Student: The target is a bacterial toxin, with this sequence: MKSKIIYRFDPEKNTLLINKRGISFEEIISILEATGPIDVISHPNIKKYPKQEMYVIEIDSYIYLVPFVREKNSIFLKTVFPSRKATKKYLSEVIKYV

The starting minibinder is: MSRLSFPELTRREIRRALRRVYREIERRAGDTPEGQRILAILRRAIRDPDAVSSQDADILIDALEDVGDLDDDVLDDDELESVALYLV

Predicted complex (target, then binder):
Amino acid sequence: MKSKIIYRFDPEKNTLLINKRGISFEEIISILEATGPIDVISHPNIKKYPKQEMYVIEIDSYIYLVPFVREKNSIFLKTVFPSRKATKKYLSEVIKYV
Amino acid sequence: MSRLSFPELTRREIRRALRRVYREIERRAGDTPEGQRILAILRRAIRDPDAVSSQDADILIDALEDVGDLDDDVLDDDELESVALYLV
Repeated sequence: MKSKIIYRFDPEKNTLLINKRGISFEEIISILEATGPIDVISHPNIKKYPKQEMYVIEIDSYIYLVPFVREKNSIFLKTVFPSRKATKKYLSEVIKYV
Repeated sequence: MSRLSFPELTRREIRRALRRVYREIERRAGDTPEGQRILAILRRAIRDPDAVSSQDADILIDALEDVGDLDDDVLDDDELESVALYLV
């Protein structure tokens, strides 16, 4: 692998997300590699998840949060879920400037 | 960035919110096999929200979304997402 970011995830989690939410980590990675995230924010539960971050990603006019942990040479994607609050904030801002 | 924030809920507040979701799922779907599965996961999460497995957390997030979509009085958007973020 050349200087490309390596993304890792749990395959059993990926299967669950596909079955429950119709979204795969492969789809998320494709977006991250093509355009990058809209934003990167800190996980609000600093006590339980210090230094954990979340990607902000748009899919079909809806915002998803993707919690991840940085590893030495990779990024481990933990899950992906929709956010109504982030959709209201980022879709309003994105539409204005796109 | 500073505009997007989620209230940090205490463990006690998380448990209280999960109990509200439990009652709603029990009322709507307590007689179904899927409802019973979700209720079992909720009972474990209410007992110890810090010990919820990653797989159970994602199942609970779907249940939180379903409840939040149908009745904002059970969970508002801030509460729903703060509980979800506590679990993952």

All structures and outcomes here are computed, and none has been confirmed by experiment.

Binder Gln55 rests against target Leu16. Is changing it to Phe likely to make the binder stickier?

Tutor: Yes, likely much stickier, and this variant becomes the reference. The ring lies against target Glu12, Lys13 and Leu16, probably burying more nonpolar surface on that helix.

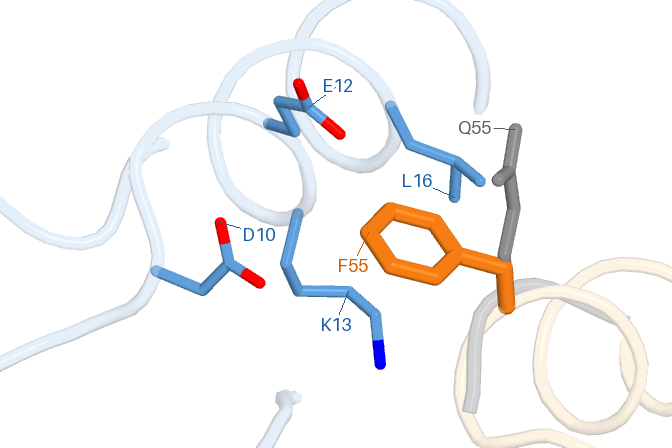
Gln55 to Phe near target Glu12, Lys13 and Leu16, with the old side chain gray, the new orange and target residues blue. Dashes in these pictures mark polar contacts in a single prediction; a bond that most other predictions lack is treated as absent in the text.

Student: Binder Leu85 sits against target His43, Pro44, Met54 and Phe81. Should Leu85 to Ile be avoided?

Tutor: Not necessarily; it is predicted to be neutral, so Leu stays. Ile loses target Met54 but keeps the other three and hydrogen-bonds to His43 through the backbone, which apparently suffices.

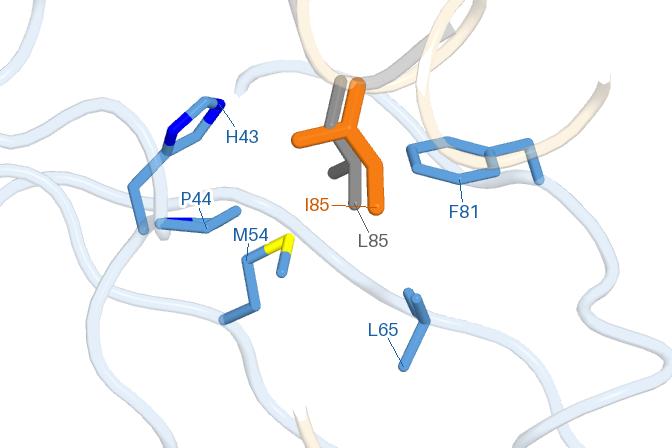
Leu85 to Ile beside target His43, Pro44, Met54 and Phe81.

Student: Binder Asp69 forms a salt bridge with target Arg84. With Asp69 to Glu plus Leu85 to Tyr, does the binder become less sticky?

Tutor: Yes, less sticky in the prediction, so neither is kept. Glu loses the bridge, while Tyr trades target Met54 for Leu65. The missing charge pair or the bulkier ring could be responsible.

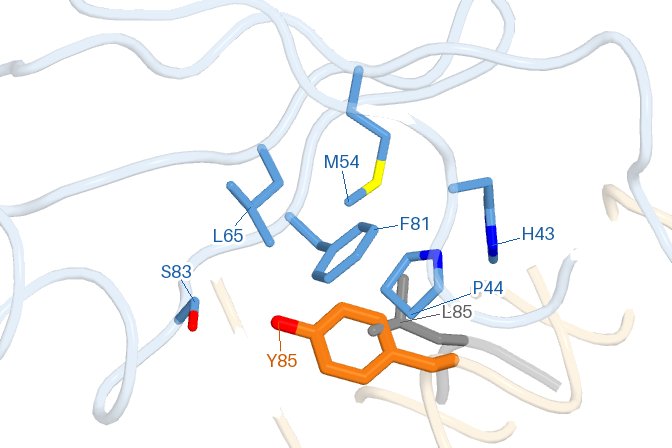
Leu85 to Tyr among target His43, Pro44, Leu65 and Phe81.

Student: Binder Glu65 only grazes target Pro82 and Arg84. Does Glu65 to Val with Leu85 to Met improve on the reference?

Tutor: No, predicted binding is on a par, and the reference stands. Val just brushes target Pro82, and Met keeps all four of Leu's partners, suggesting that a flexible nonpolar chain fits there too.

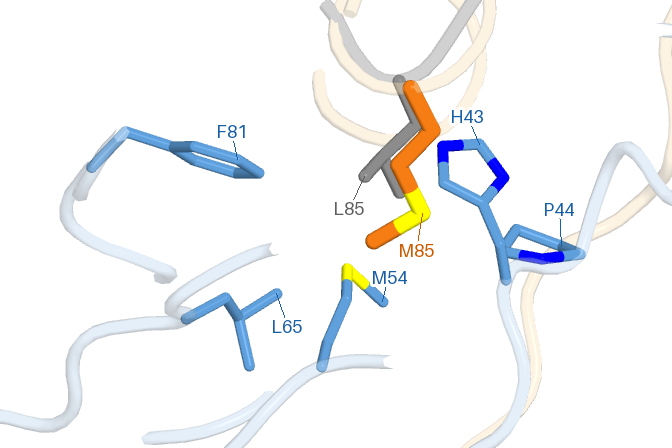
Leu85 to Met beside target His43, Pro44, Met54 and Phe81.

Student: In the binder, Gly68 is just within reach of target Arg84, and Leu80 has no lasting contact. Is Gly68 to Arg with Leu80 to Lys likely to be stickier?

Tutor: Yes, likely stickier, and both enter the reference. Arg68 lies against target Arg84 despite their like charges, Lys80 finds no steady partner, and binder Tyr86 gains target Lys48. Added packing may help, but neither change can be credited alone.

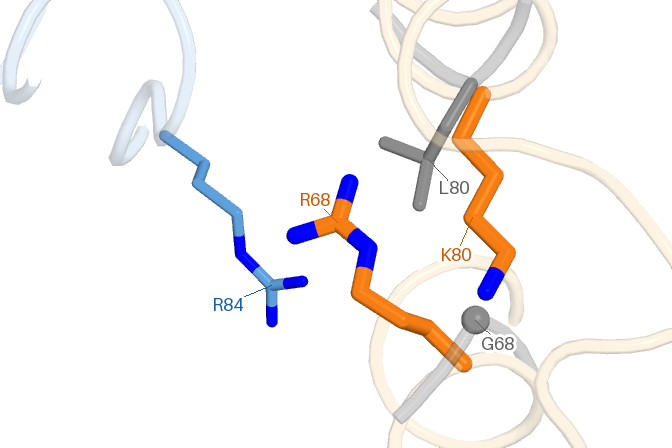
Gly68 to Arg and Leu80 to Lys, with target Arg84.

Student: Binder Leu4, in a loop, nestles against target Lys85, Ala86 and Lys89. Should Leu4 to Phe be avoided?

Tutor: Yes, predicted binding drops, so Leu remains. Phe additionally reaches target Ile41 and Tyr90, but binder Val88 loses a backbone hydrogen bond to target Tyr49. Perhaps the rigid ring fits only at a cost elsewhere.

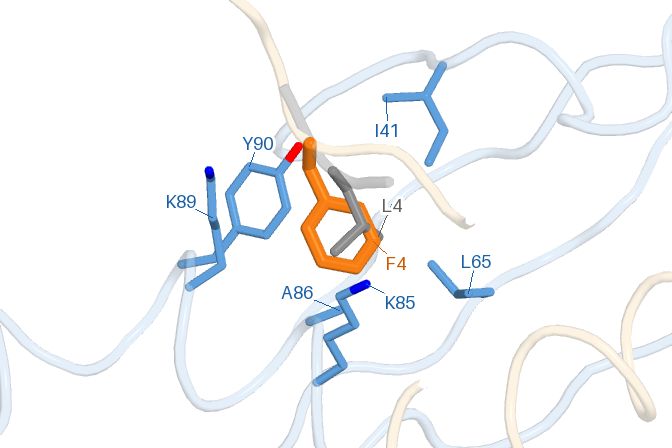
Leu4 to Phe near target Ile41, Lys85, Ala86, Lys89 and Tyr90.

Student: Returning to binder Leu85 and its patch around target Phe81, does Leu85 to Val make the binder less sticky?

Tutor: No, it is modelled as about equally sticky and is not adopted. Like Ile, Val gives up target Met54, which binder Phe6 now touches. The site seems to accept several aliphatic shapes.

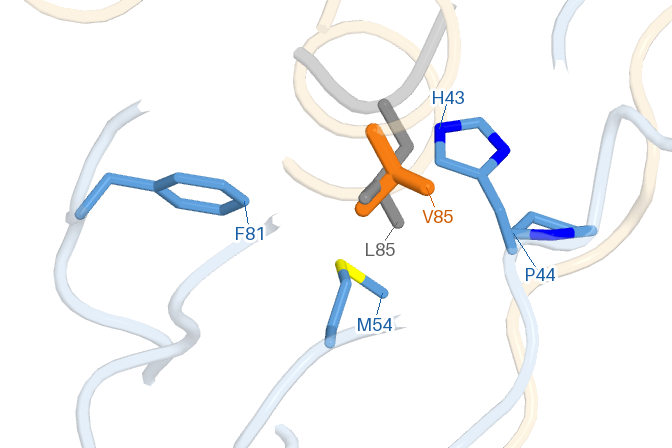
Leu85 to Val beside target His43, Pro44, Met54 and Phe81.

Student: Binder Phe6 leans on target Pro44 and Lys85, and binder Ile59 skims target Leu16. Does Phe6 to Ile with Ile59 to Ala improve binding?

Tutor: No, predicted binding declines, and both are dropped. Ile6 hardly reaches its partners and Ala59 has none. Lost packing is a plausible cause, though either change could contribute.

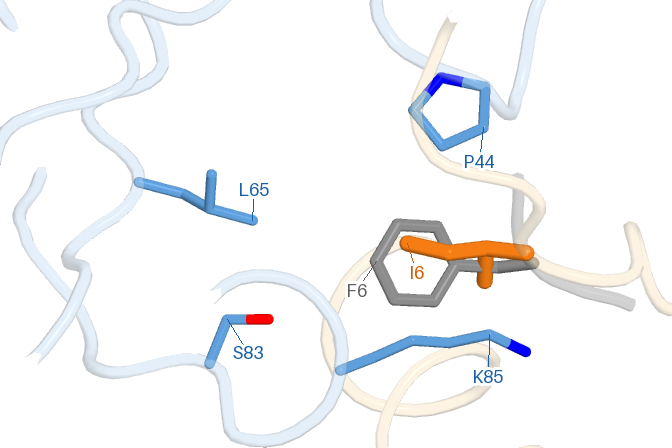
Phe6 to Ile near target Pro44 and Lys85.

Student: Binder Glu81 hydrogen-bonds to target Ser83 and the backbone of Arg84 and Lys85. Binder Tyr86 touches target Lys48 and makes a backbone bond to Tyr49. Is Glu81 to Gln with Tyr86 to Arg likely to be stickier?

Tutor: No, likely far less sticky, so the reference holds. Gln keeps only target Ser83, and Arg swaps Tyr's contacts for a backbone bond to target Asn45. Removing an acid and adding a base probably suits this lysine- and arginine-rich surface poorly.

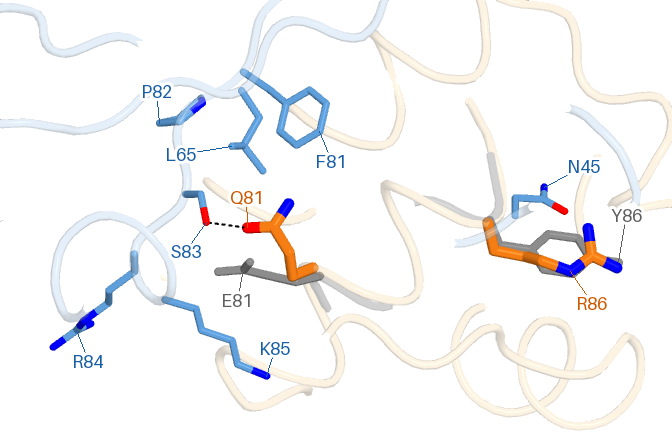
Glu81 to Gln and Tyr86 to Arg, with target Asn45, Ser83, Arg84 and Lys85.

Student: Binder Asp50, in a loop, forms a salt bridge with target Lys48. Should Asp50 to Gly be avoided?

Tutor: Yes, binding is expected to drop, so Asp stays. The bridge disappears, as do binder Tyr86's contacts with target Lys48 and Tyr49. The acid may hold the lysine where Tyr86 can meet it.

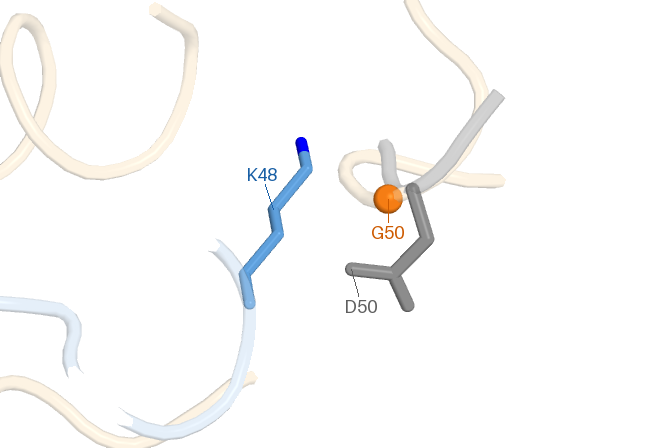
Asp50 to Gly beside target Lys48.

Student: Binder Met1 and Glu8 have no regular target partners. With Met1 to Gln and Glu8 to Val, does the binder become less sticky?

Tutor: No, it is predicted to become stickier, and both join the reference. Val8 settles against target Pro44 and Asn45 while Gln1 stays free. That new packing is the likelier explanation, although the pair leaves it unproven.

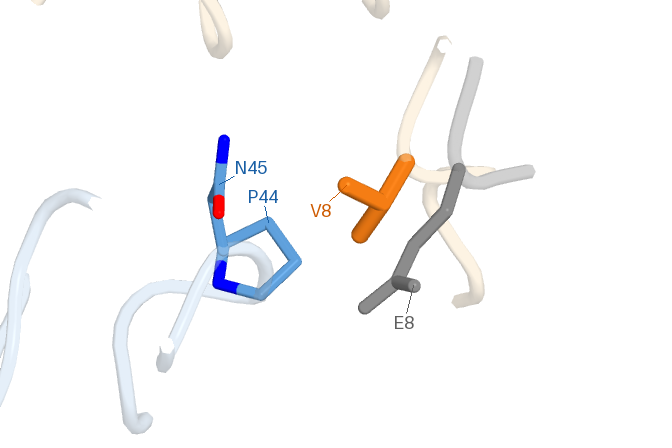
Glu8 to Val beside target Pro44 and Asn45.

Student: Binder Asp62 touches target Lys20 and forms a salt bridge with Arg21. Does Asp62 to Asn improve binding?

Tutor: No, computed binding is comparable, and Asp is retained. Asn hydrogen-bonds to target Arg21 and the Lys20 backbone, apparently making up for the lost charge.

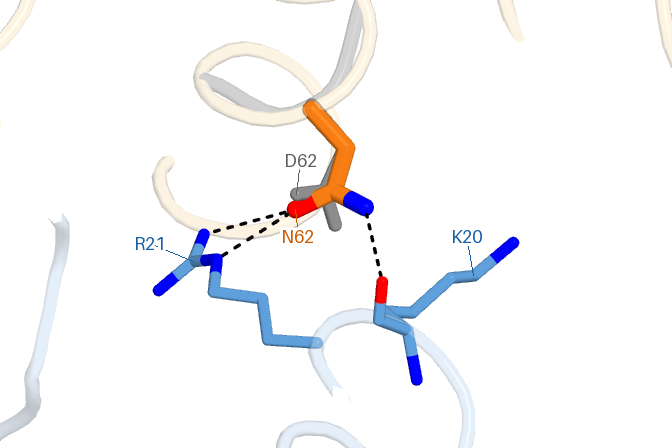
Asp62 to Asn beside target Lys20 and Arg21.

Student: Binder Gln1 is unpartnered, while binder Val88 touches target Thr79 and Phe81 and makes a backbone bond to Tyr49. Is changing both to Leu likely to be stickier?

Tutor: No, likely less sticky, so neither carries forward. Leu88 keeps the same partners and Leu1 gains none, so the contacts do not explain the decline.

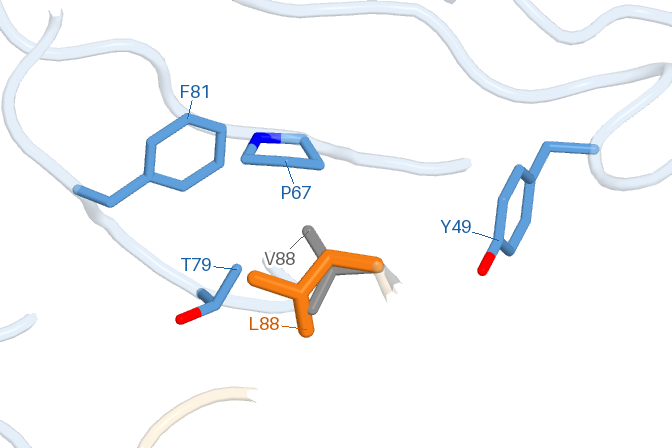
Val88 to Leu near target Tyr49, Thr79 and Phe81.

Student: Binder Ser2 makes a backbone hydrogen bond to target Lys89, which binder Arg3 grazes. Should Ser2 to Ala with Arg3 to Pro be avoided?

Tutor: Not necessarily; the prediction is neutral and the reference is unchanged. Ala loses the bond and Pro still grazes target Lys89, suggesting that this tip contributes little.

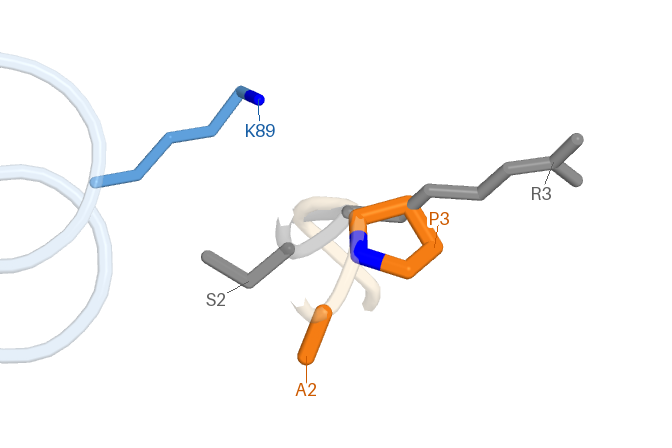
Ser2 to Ala and Arg3 to Pro near target Lys89.

Student: Binder Leu87 meets target Tyr49 through a backbone hydrogen bond. With Leu87 to Trp, does the binder become less sticky?

Tutor: Yes, it is modelled as less sticky, so Leu stays. Trp keeps the bond but adds no packing of its own, and binder Tyr86 stops resting on target Lys48. The large ring may disturb its neighbors.

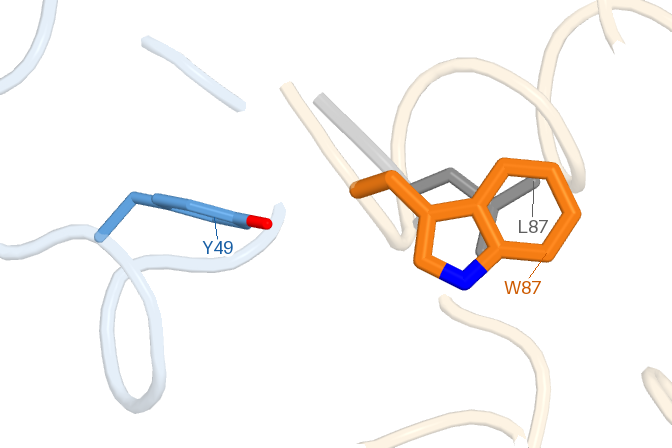
Leu87 to Trp beside target Tyr49.

Student: Binder Leu4 still lies against target Lys85, Ala86 and Lys89. Does Leu4 to Met improve binding?

Tutor: No, predicted binding is level, and Leu is kept. Met adds target Tyr90 without the penalty seen with Phe, perhaps because it can bend to fit.

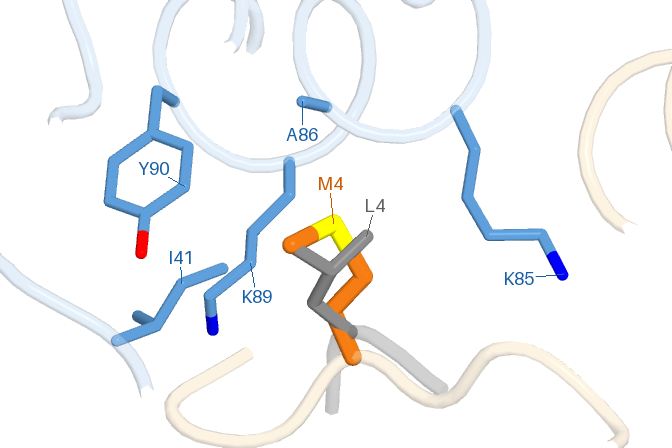
Leu4 to Met near target Lys85, Ala86, Lys89 and Tyr90.

Student: Binder Asp50 contacts target Lys48, and binder Ile61 lightly touches target Arg21 and Phe81. Is changing both to Glu likely to be stickier?

Tutor: No, likely much less sticky, and both are discarded. Glu61 forms a salt bridge with target Arg21 and presses on Phe81, but Glu50 scarcely meets Lys48. The binder shifts, and its Val8 loses target Pro44 and Asn45. A charge against the aromatic ring may be costly, though the change at 50 could also matter.

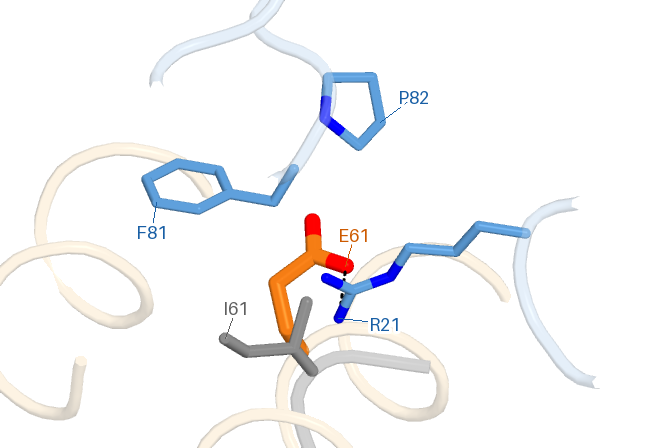
Ile61 to Glu near target Arg21, Phe81 and Pro82.

Student: Binder Glu81 still bonds to target Ser83 and the backbone of Arg84 and Lys85. Should Glu81 to Asp be avoided?

Tutor: No, it boosts predicted binding and becomes the reference. Asp keeps only the Ser83 bond, while binder Leu4, Ile61 and Glu65 gain packing on target Tyr90, Phe81 and Pro82, respectively. A shorter acid may let the surfaces settle closer. Since Asp also lacks the backbone bonds, their loss alone seems unlikely to explain the earlier Gln-containing variant.

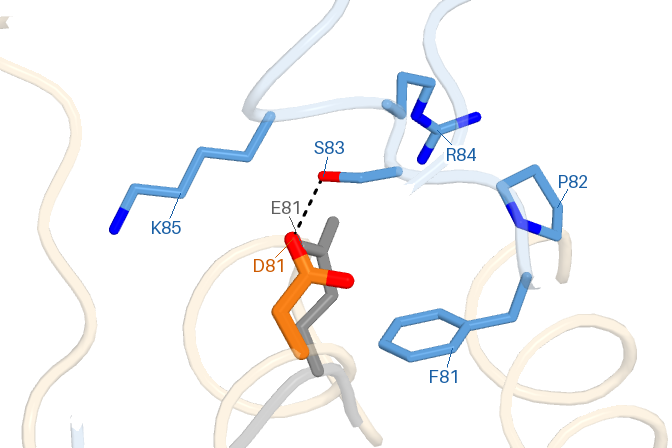
Glu81 to Asp near target Phe81, Pro82, Ser83, Arg84 and Lys85.

Student: Which design is best overall?

Tutor: This latest reference, predicted to bind far better than the start. It carries Met1 to Gln, Glu8 to Val, Gln55 to Phe, Gly68 to Arg, Leu80 to Lys and Glu81 to Asp: QSRLSFPVLTRREIRRALRRVYREIERRAGDTPEGQRILAILRRAIRDPDAVSSFDADILIDALEDVRDLDDDVLDDDEKDSVALYLV

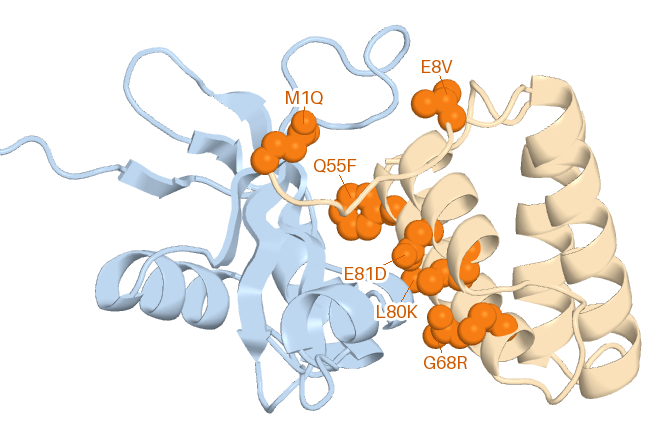
The final complex, target pale blue and binder pale orange, with changed side chains as orange spheres.

Student: What does this target want from a binder?

Tutor: The predictions favor nonpolar packing surrounded by acids. The clearest gains are Phe at binder position 55, against target Leu16, and Asp at 81, bonded to target Ser83. Position 85 takes Leu, Ile, Val or Met against target Pro44 and Phe81, and position 4 takes Leu or Met. Phe6 and Val8 also appear useful, on evidence from paired changes.

Binder Asp50, Asp58, Asp69, Asp77 and Asp78 pair with the target's lysines and arginines, while position 62 accepts Asp or Asn. The binder's backbone at 85 to 88 bonds to target His43, Tyr49 and Gln52.

The predictions disfavor Phe at 4, Trp at 87 and Gly at 50. With less certainty, they also warn against Glu at 61 and against combining Gln81 with Arg86.